# Designing an antibody against a DUF488 family protein

The target is a bacterial protein of the DUF488 family.

Target sequence: MRIKRAYDPASPSDGYRILIDRLWPRGITKENLQADNWLKEVAPSTGLRKEFHSEKIDWQSFRKKYEAELQGPSAAAFEELKKLVKQHATVTLLFASKSEEQNHALILQKLLKG

Its binding site combines loop residues, including an exposed stretch of hydrophobic and charged side chains, with polar residues on nearby helices. The binder is an antibody Fv whose heavy chain (HC) and light chain (LC) are each numbered sequentially.

Starting design: VH: QVQLQESGPGLVKPSETLSLTCTVSGFFDGIDYWHWVRQAPGKGLEWLGVISYDGDTDYNTPFTSRLTISVDTSKNQFSLKLSSVTAADTAVYYCAREKEGGYGHWGQGTLVTVSS VL: EIVLTQSPDFQSVTPKEKVTITCRASQSVINLLHWYQQKPDQSPKLLIKHVSERNSGIPSRFSGSGSGTDFTLTINSLEAEDAATYYCQQLGPSPDTFGQGTKLEIK

All structures and outcomes here come from computational prediction, not measurement. Each variant is built from the best design so far, called the reference, and compared with it.

## Variant 1

Should methionine in place of HC Ile31 bind worse than the starting design? No, it is predicted to bind better. Isoleucine rests against target Trp24, while methionine also reaches target Lys30 and Trp38. Its longer, flexible side chain probably fits this patch more fully. This variant becomes the reference.

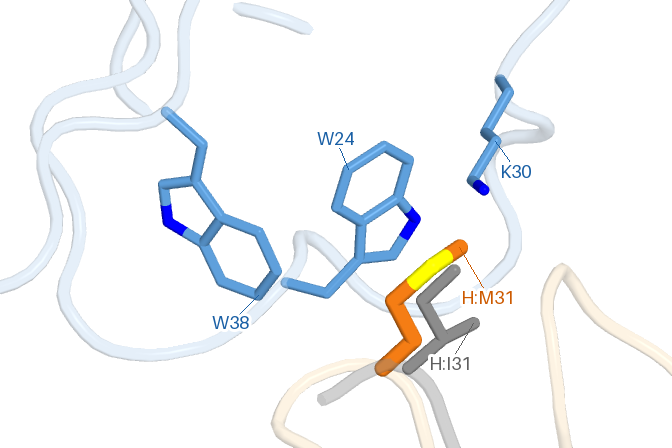
Methionine (orange) in place of HC Ile31 (gray), with target Trp24, Lys30 and Trp38 (blue). Dashes in these pictures mark polar contacts in a single prediction; the text counts only contacts that most of the models share.

## Variant 2

Is glutamine in place of HC Glu100 predicted to strengthen or weaken binding? It is predicted to weaken it. Both residues touch target Thr29 and hydrogen-bond to the Lys30 backbone. Glutamine even adds target Ile28, and HC Tyr33 gains target Leu23. These contacts do not explain the loss, though the missing negative charge may. Glutamate stays.

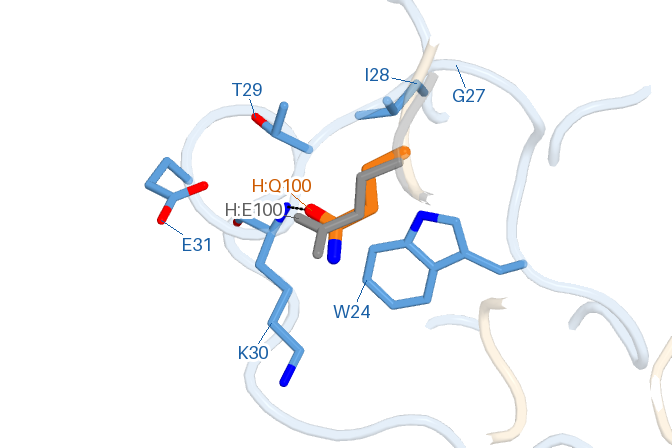
Glutamine in place of HC Glu100, with target Ile28, Thr29 and Lys30.

## Variant 3

Would the antibody bind better or worse with lysine in place of HC Met31? Worse, by prediction. Lysine still meets target Trp24 and Trp38 but loses Lys30, perhaps because the two positive charges repel. Methionine is kept.

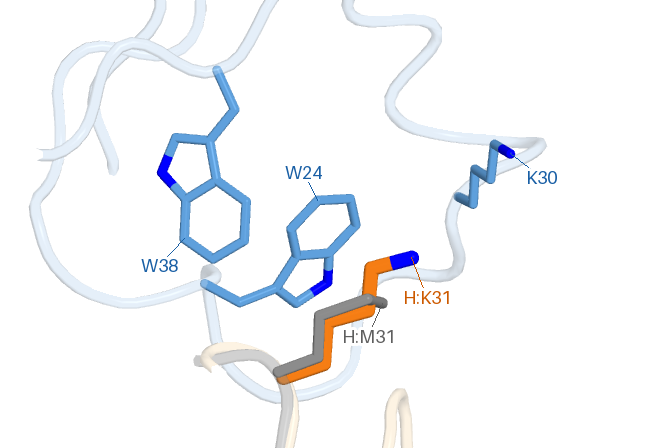
Lysine in place of HC Met31, with target Trp24, Lys30 and Trp38.

## Variant 4

Does phenylalanine in place of LC Leu32 make a weaker or stronger partner? Stronger, as modelled. Leucine lies against target Gly27, and phenylalanine extends that contact to Tyr7. A broad aromatic ring plausibly bridges the two loop residues better. This variant becomes the reference.

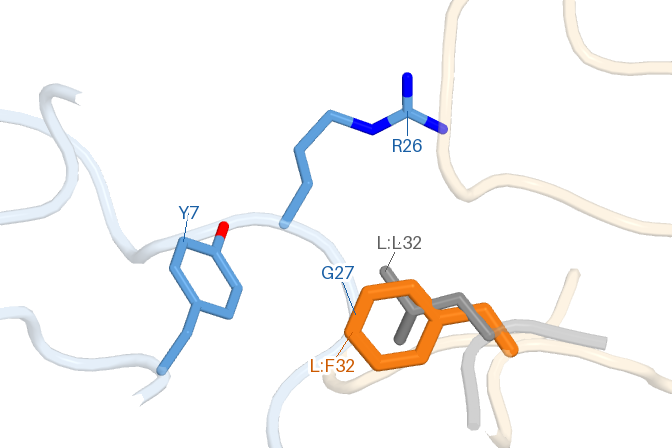
Phenylalanine in place of LC Leu32, with target Tyr7, Arg26 and Gly27.

## Variant 5

Would asparagine in place of HC Asp29, with leucine in place of LC Phe32, make binding weaker or stronger? Much weaker, the prediction suggests. The variant cannot be placed reliably on the target. In the reference, HC Asp29 only grazes target Lys40, while LC Phe32 meets Tyr7 and Gly27. Earlier designs accommodated leucine, so the asparagine may contribute, but it is not tested alone. Neither substitution is kept.

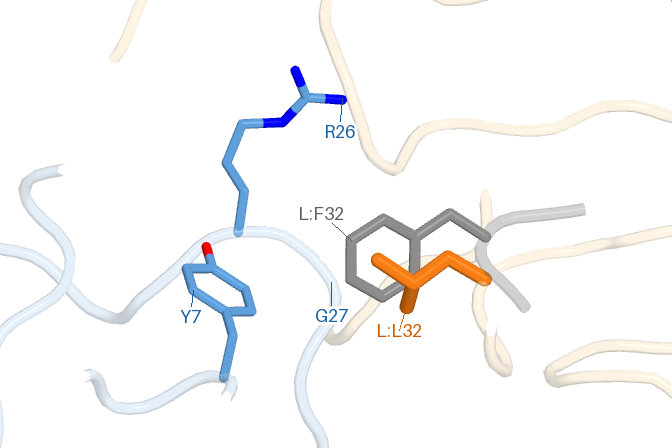
Leucine in place of LC Phe32, with target Tyr7, Arg26 and Gly27.

## Variant 6

Is tyrosine in place of both HC Glu98 and HC Gly101 a gain or a loss? A large predicted loss. Glu98 forms a salt bridge with target Arg26, and Gly101 brushes target Gly27. The variant's binding geometry is uncertain, but lost charge pairing and crowding by two rings are both plausible causes. The reference stands.

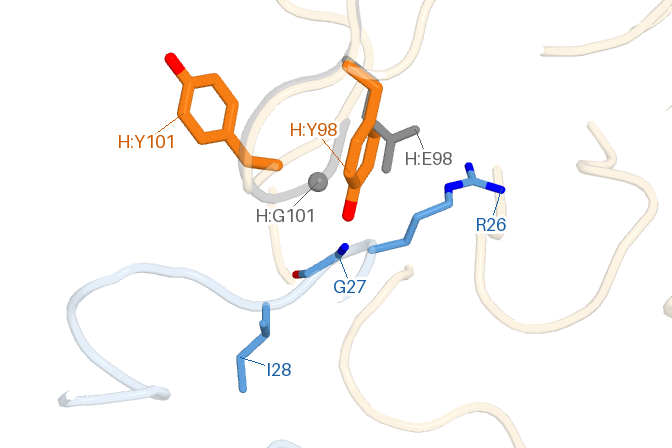
Tyrosines in place of HC Glu98 and Gly101, overlaid on the reference pose, with target Arg26, Gly27 and Ile28.

## Variant 7

Should phenylalanine in place of HC Tyr33, with threonine in place of HC Tyr53, bind worse than the reference? Yes, it is expected to bind far worse. Phenylalanine touches target Trp24 and Arg26 but, lacking a hydroxyl, loses the hydrogen bond to the Trp24 backbone. The shorter threonine gives up Tyr53's contact with target Leu23. Either loss could matter, and both tyrosines stay.

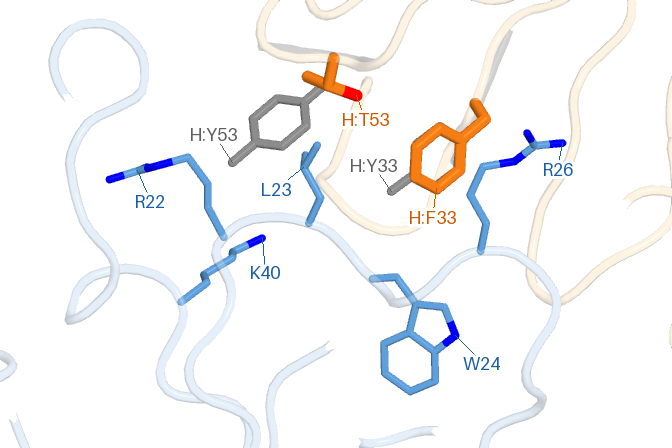
Phenylalanine in place of HC Tyr33 and threonine in place of HC Tyr53, with target Leu23, Trp24 and Arg26.

## Variant 8

Is alanine in place of HC Val50, with methionine in place of HC Ser52, predicted to strengthen or weaken binding? It is predicted to weaken it greatly. Alanine loses valine's marginal contact with target Arg26, while methionine sits against target Leu23 as serine does. HC Asp56 and Glu98 gain packing against target Lys50 and Arg26, respectively. The contacts leave so large a drop unexplained, and the pair is discarded.

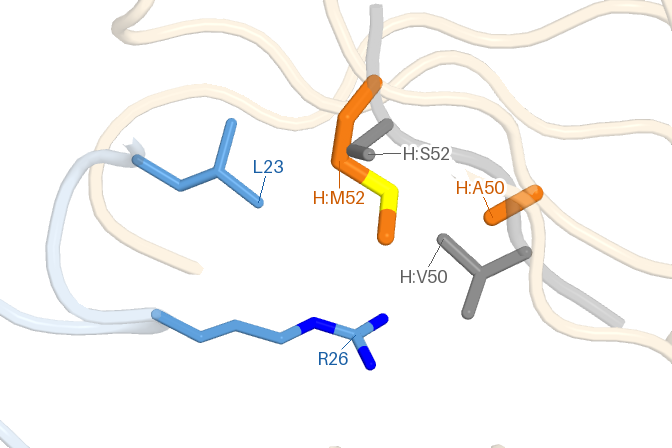
Alanine in place of HC Val50 and methionine in place of HC Ser52, with target Leu23 and Arg26.

## Variant 9

Would binding be better or worse with glutamate in place of LC Phe32? Worse, as computed. The ring's packing against target Tyr7 and Gly27 gives way to glancing contacts with Arg26 and Gly27. Even near an arginine, this position seems to favor nonpolar surface over negative charge. Phenylalanine remains.

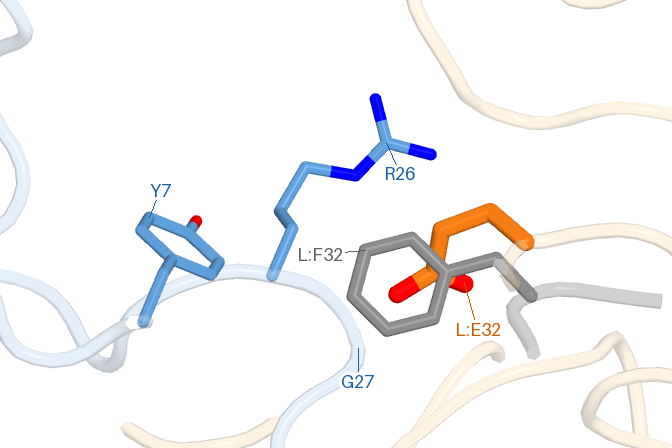
Glutamate in place of LC Phe32, with target Tyr7, Arg26 and Gly27.

## Variant 10

Does aspartate in place of HC Tyr33, with arginine in place of HC Ser52, make a weaker or stronger partner? Far weaker, by prediction. The original residues engage target Leu23, Trp24 and Arg26, whereas the variant yields no dependable arrangement. Two new charges may suit this partly hydrophobic stretch poorly, though their effects cannot be separated. Neither is carried forward.

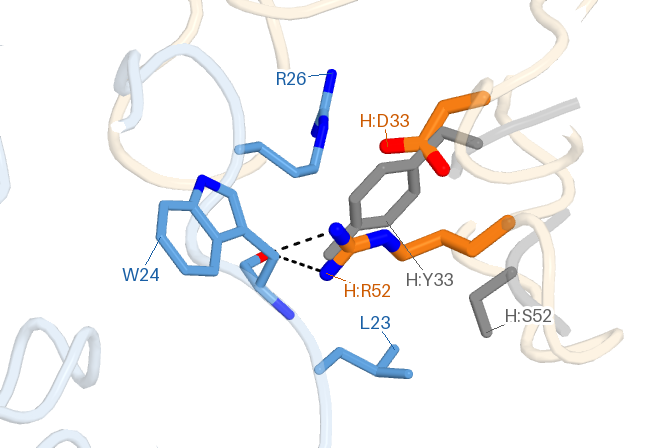
Aspartate in place of HC Tyr33 and arginine in place of HC Ser52, with target Leu23, Trp24 and Arg26.

## Variant 11

Would tyrosine in place of HC Gly55, with tryptophan in place of HC Glu100, make binding weaker or stronger? Much weaker binding is expected. In the reference, the Gly55 backbone hydrogen-bonds to target Lys50, and Glu100 engages target Thr29 and Lys30. The variant's contacts are uncertain, but added bulk at either position or the lost charge could be responsible. The reference is unchanged.

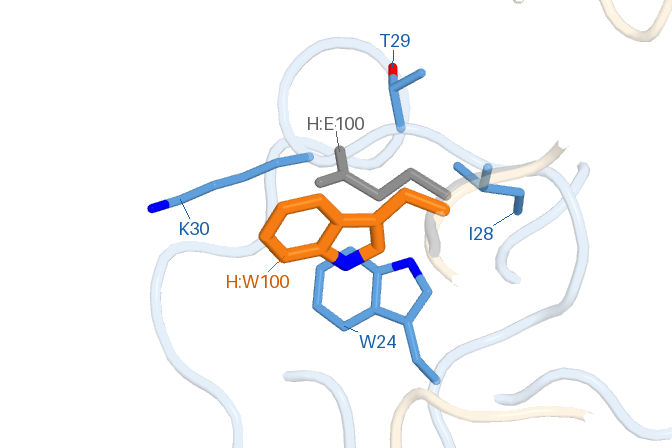
Tryptophan in place of HC Glu100, with target Trp24, Ile28, Thr29 and Lys30.

## Variant 12

Is methionine in place of HC Tyr33 a gain or a loss? A large computed loss, with no trustworthy placement on the target. Tyrosine both hydrogen-bonds to the target's Trp24 backbone and lies against Arg26. With neither hydroxyl nor ring, methionine probably cannot fill that double role. Tyrosine stays.

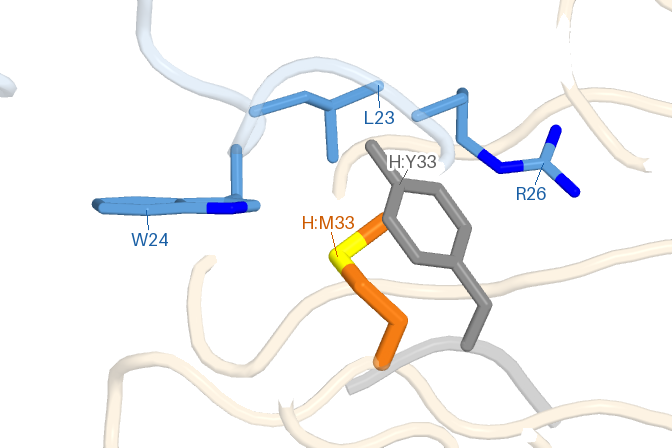
Methionine in place of HC Tyr33, with target Leu23, Trp24 and Arg26.

## Variant 13

Should tryptophan in place of HC Glu98 bind worse than the reference? Yes, far worse in the prediction. How the variant sits is unresolved, but a bulky neutral ring cannot reproduce the salt bridge to target Arg26. Together with variant 6, this suggests a need for glutamate's charge, its smaller size, or both. Glutamate is retained.

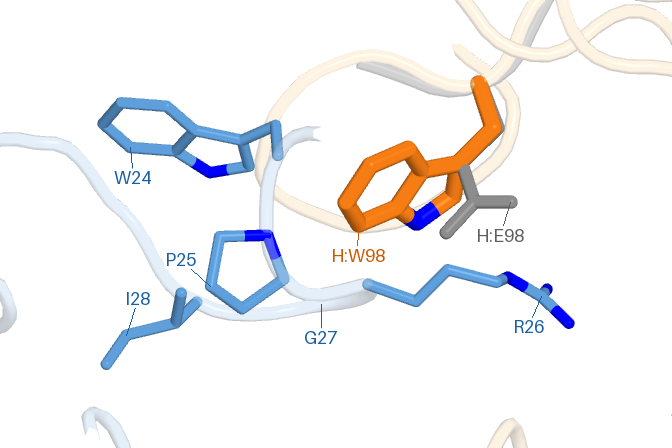
Tryptophan in place of HC Glu98, overlaid on the reference pose, with target Trp24, Arg26 and Gly27.

## Variant 14

Is alanine in place of HC Ser52 predicted to strengthen or weaken binding? Neither; predicted binding stays about the same. Both small residues touch target Leu23, so serine's hydroxyl seems dispensable. The reference keeps serine.

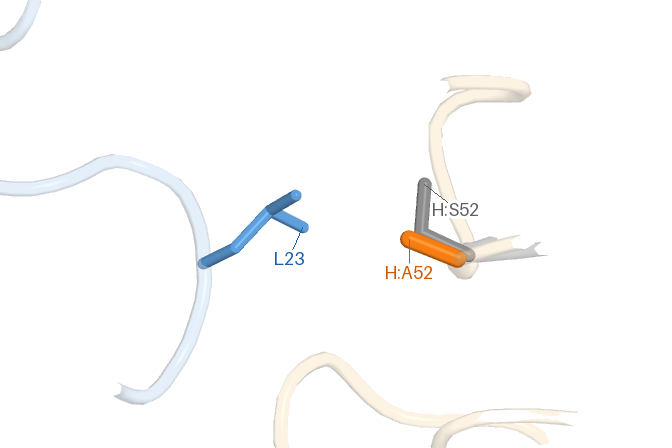
Alanine in place of HC Ser52, with target Leu23.

## Variant 15

Would the antibody bind better or worse with glutamine in place of LC His50? Worse, as modelled. Both hydrogen-bond to the backbone of target Gly27, so the contacts offer no explanation. Histidine's rigid ring may hold that bond more steadily. Histidine stays.

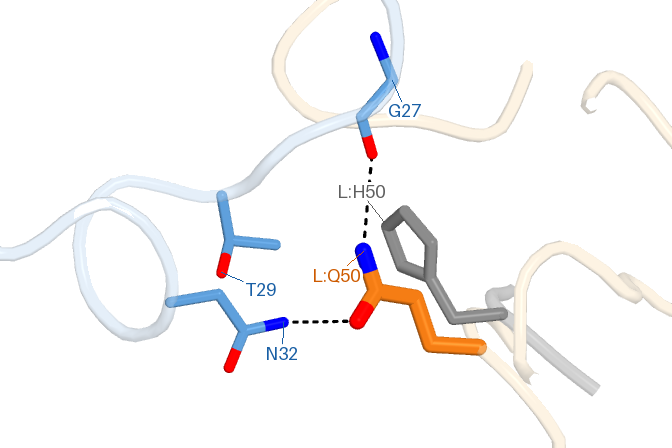
Glutamine in place of LC His50, with target Gly27, Thr29 and Asn32.

## Variant 16

Does glutamate in place of HC Asp56, with arginine in place of LC Ile30, make a weaker or stronger partner? Stronger, by prediction. Glutamate preserves the salt bridge to target Arg49. Isoleucine makes no consistent target contact in the reference, whereas the longer arginine hydrogen-bonds to the target's Tyr7 backbone. The new bond or the longer acid could help, but neither is tested alone. Both enter the reference.

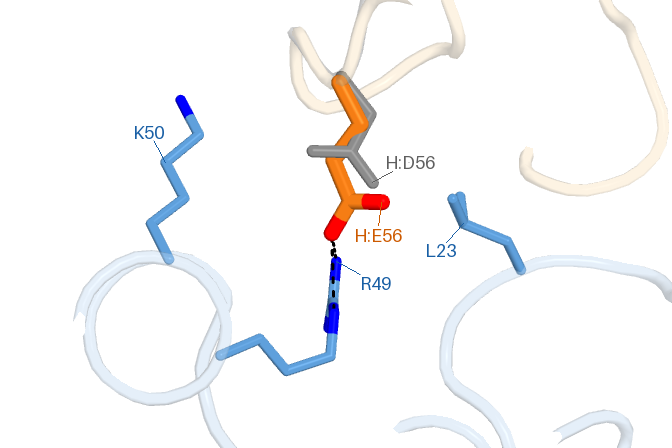
Glutamate in place of HC Asp56, with target Leu23, Arg49 and Lys50.

## Variant 17

In this new reference, is glutamine in place of HC Glu100 a gain or a loss? A predicted loss again. Glutamine keeps the contact with target Thr29 and the bond to the Lys30 backbone, and adds Trp24. As in variant 2, extra packing does not compensate, hinting that charge matters even without a salt bridge. Glutamate stays.

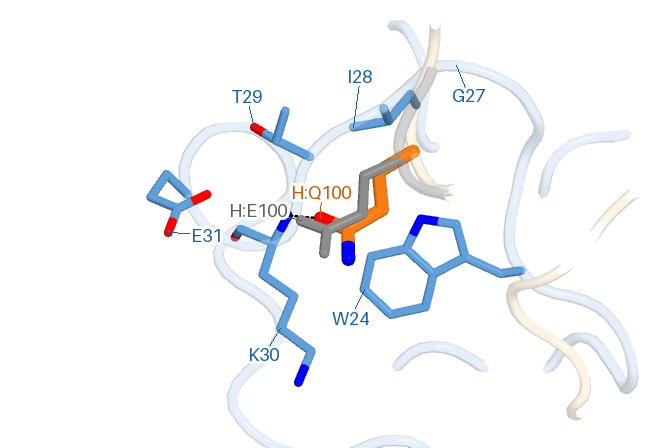
Glutamine in place of HC Glu100, with target Trp24, Thr29 and Lys30.

## What the predictions favor

The best design is variant 16, predicted to bind far better than the start. Its accumulated substitutions are HC Met31, HC Glu56, LC Arg30 and LC Phe32.

Final design: VH: QVQLQESGPGLVKPSETLSLTCTVSGFFDGMDYWHWVRQAPGKGLEWLGVISYDGETDYNTPFTSRLTISVDTSKNQFSLKLSSVTAADTAVYYCAREKEGGYGHWGQGTLVTVSS VL: EIVLTQSPDFQSVTPKEKVTITCRASQSVRNFLHWYQQKPDQSPKLLIKHVSERNSGIPSRFSGSGSGTDFTLTINSLEAEDAATYYCQQLGPSPDTFGQGTKLEIK

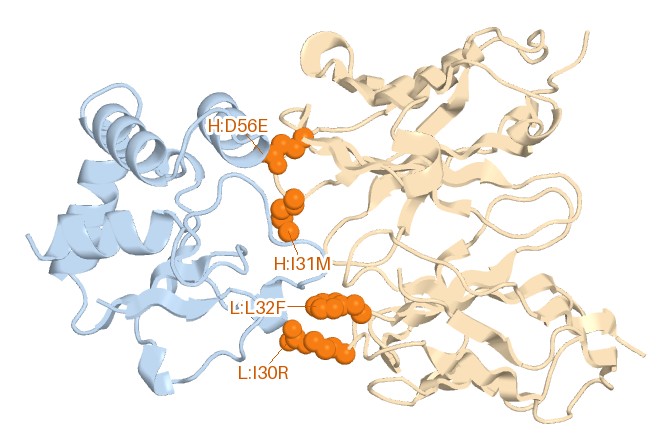
The final complex, with the target pale blue, the binder pale orange and side chains that differ from the start as orange spheres.

The predictions favor acids facing the target's arginines: HC Glu98 and LC Asp96 at Arg26, and HC Asp54 and Glu56 at Arg49. The target's aromatic residues suit nonpolar partners with enough reach, namely HC Met31 at Trp24 and Trp38, and LC Phe32 at Tyr7. A small residue at HC position 52 suffices beside target Leu23.

The target's exposed backbone takes hydrogen bonds from HC Gly30 and Tyr33 at Trp24, HC Glu100 at Lys30, LC His50 at Gly27, and LC Arg30 at Tyr7.

The predictions disfavor replacing HC Tyr33, putting a large ring at HC 98, neutralizing HC Glu100, or using glutamine at LC 50. They also argue against lysine at HC 31 and glutamate at LC 32, where nonpolar packing fares better.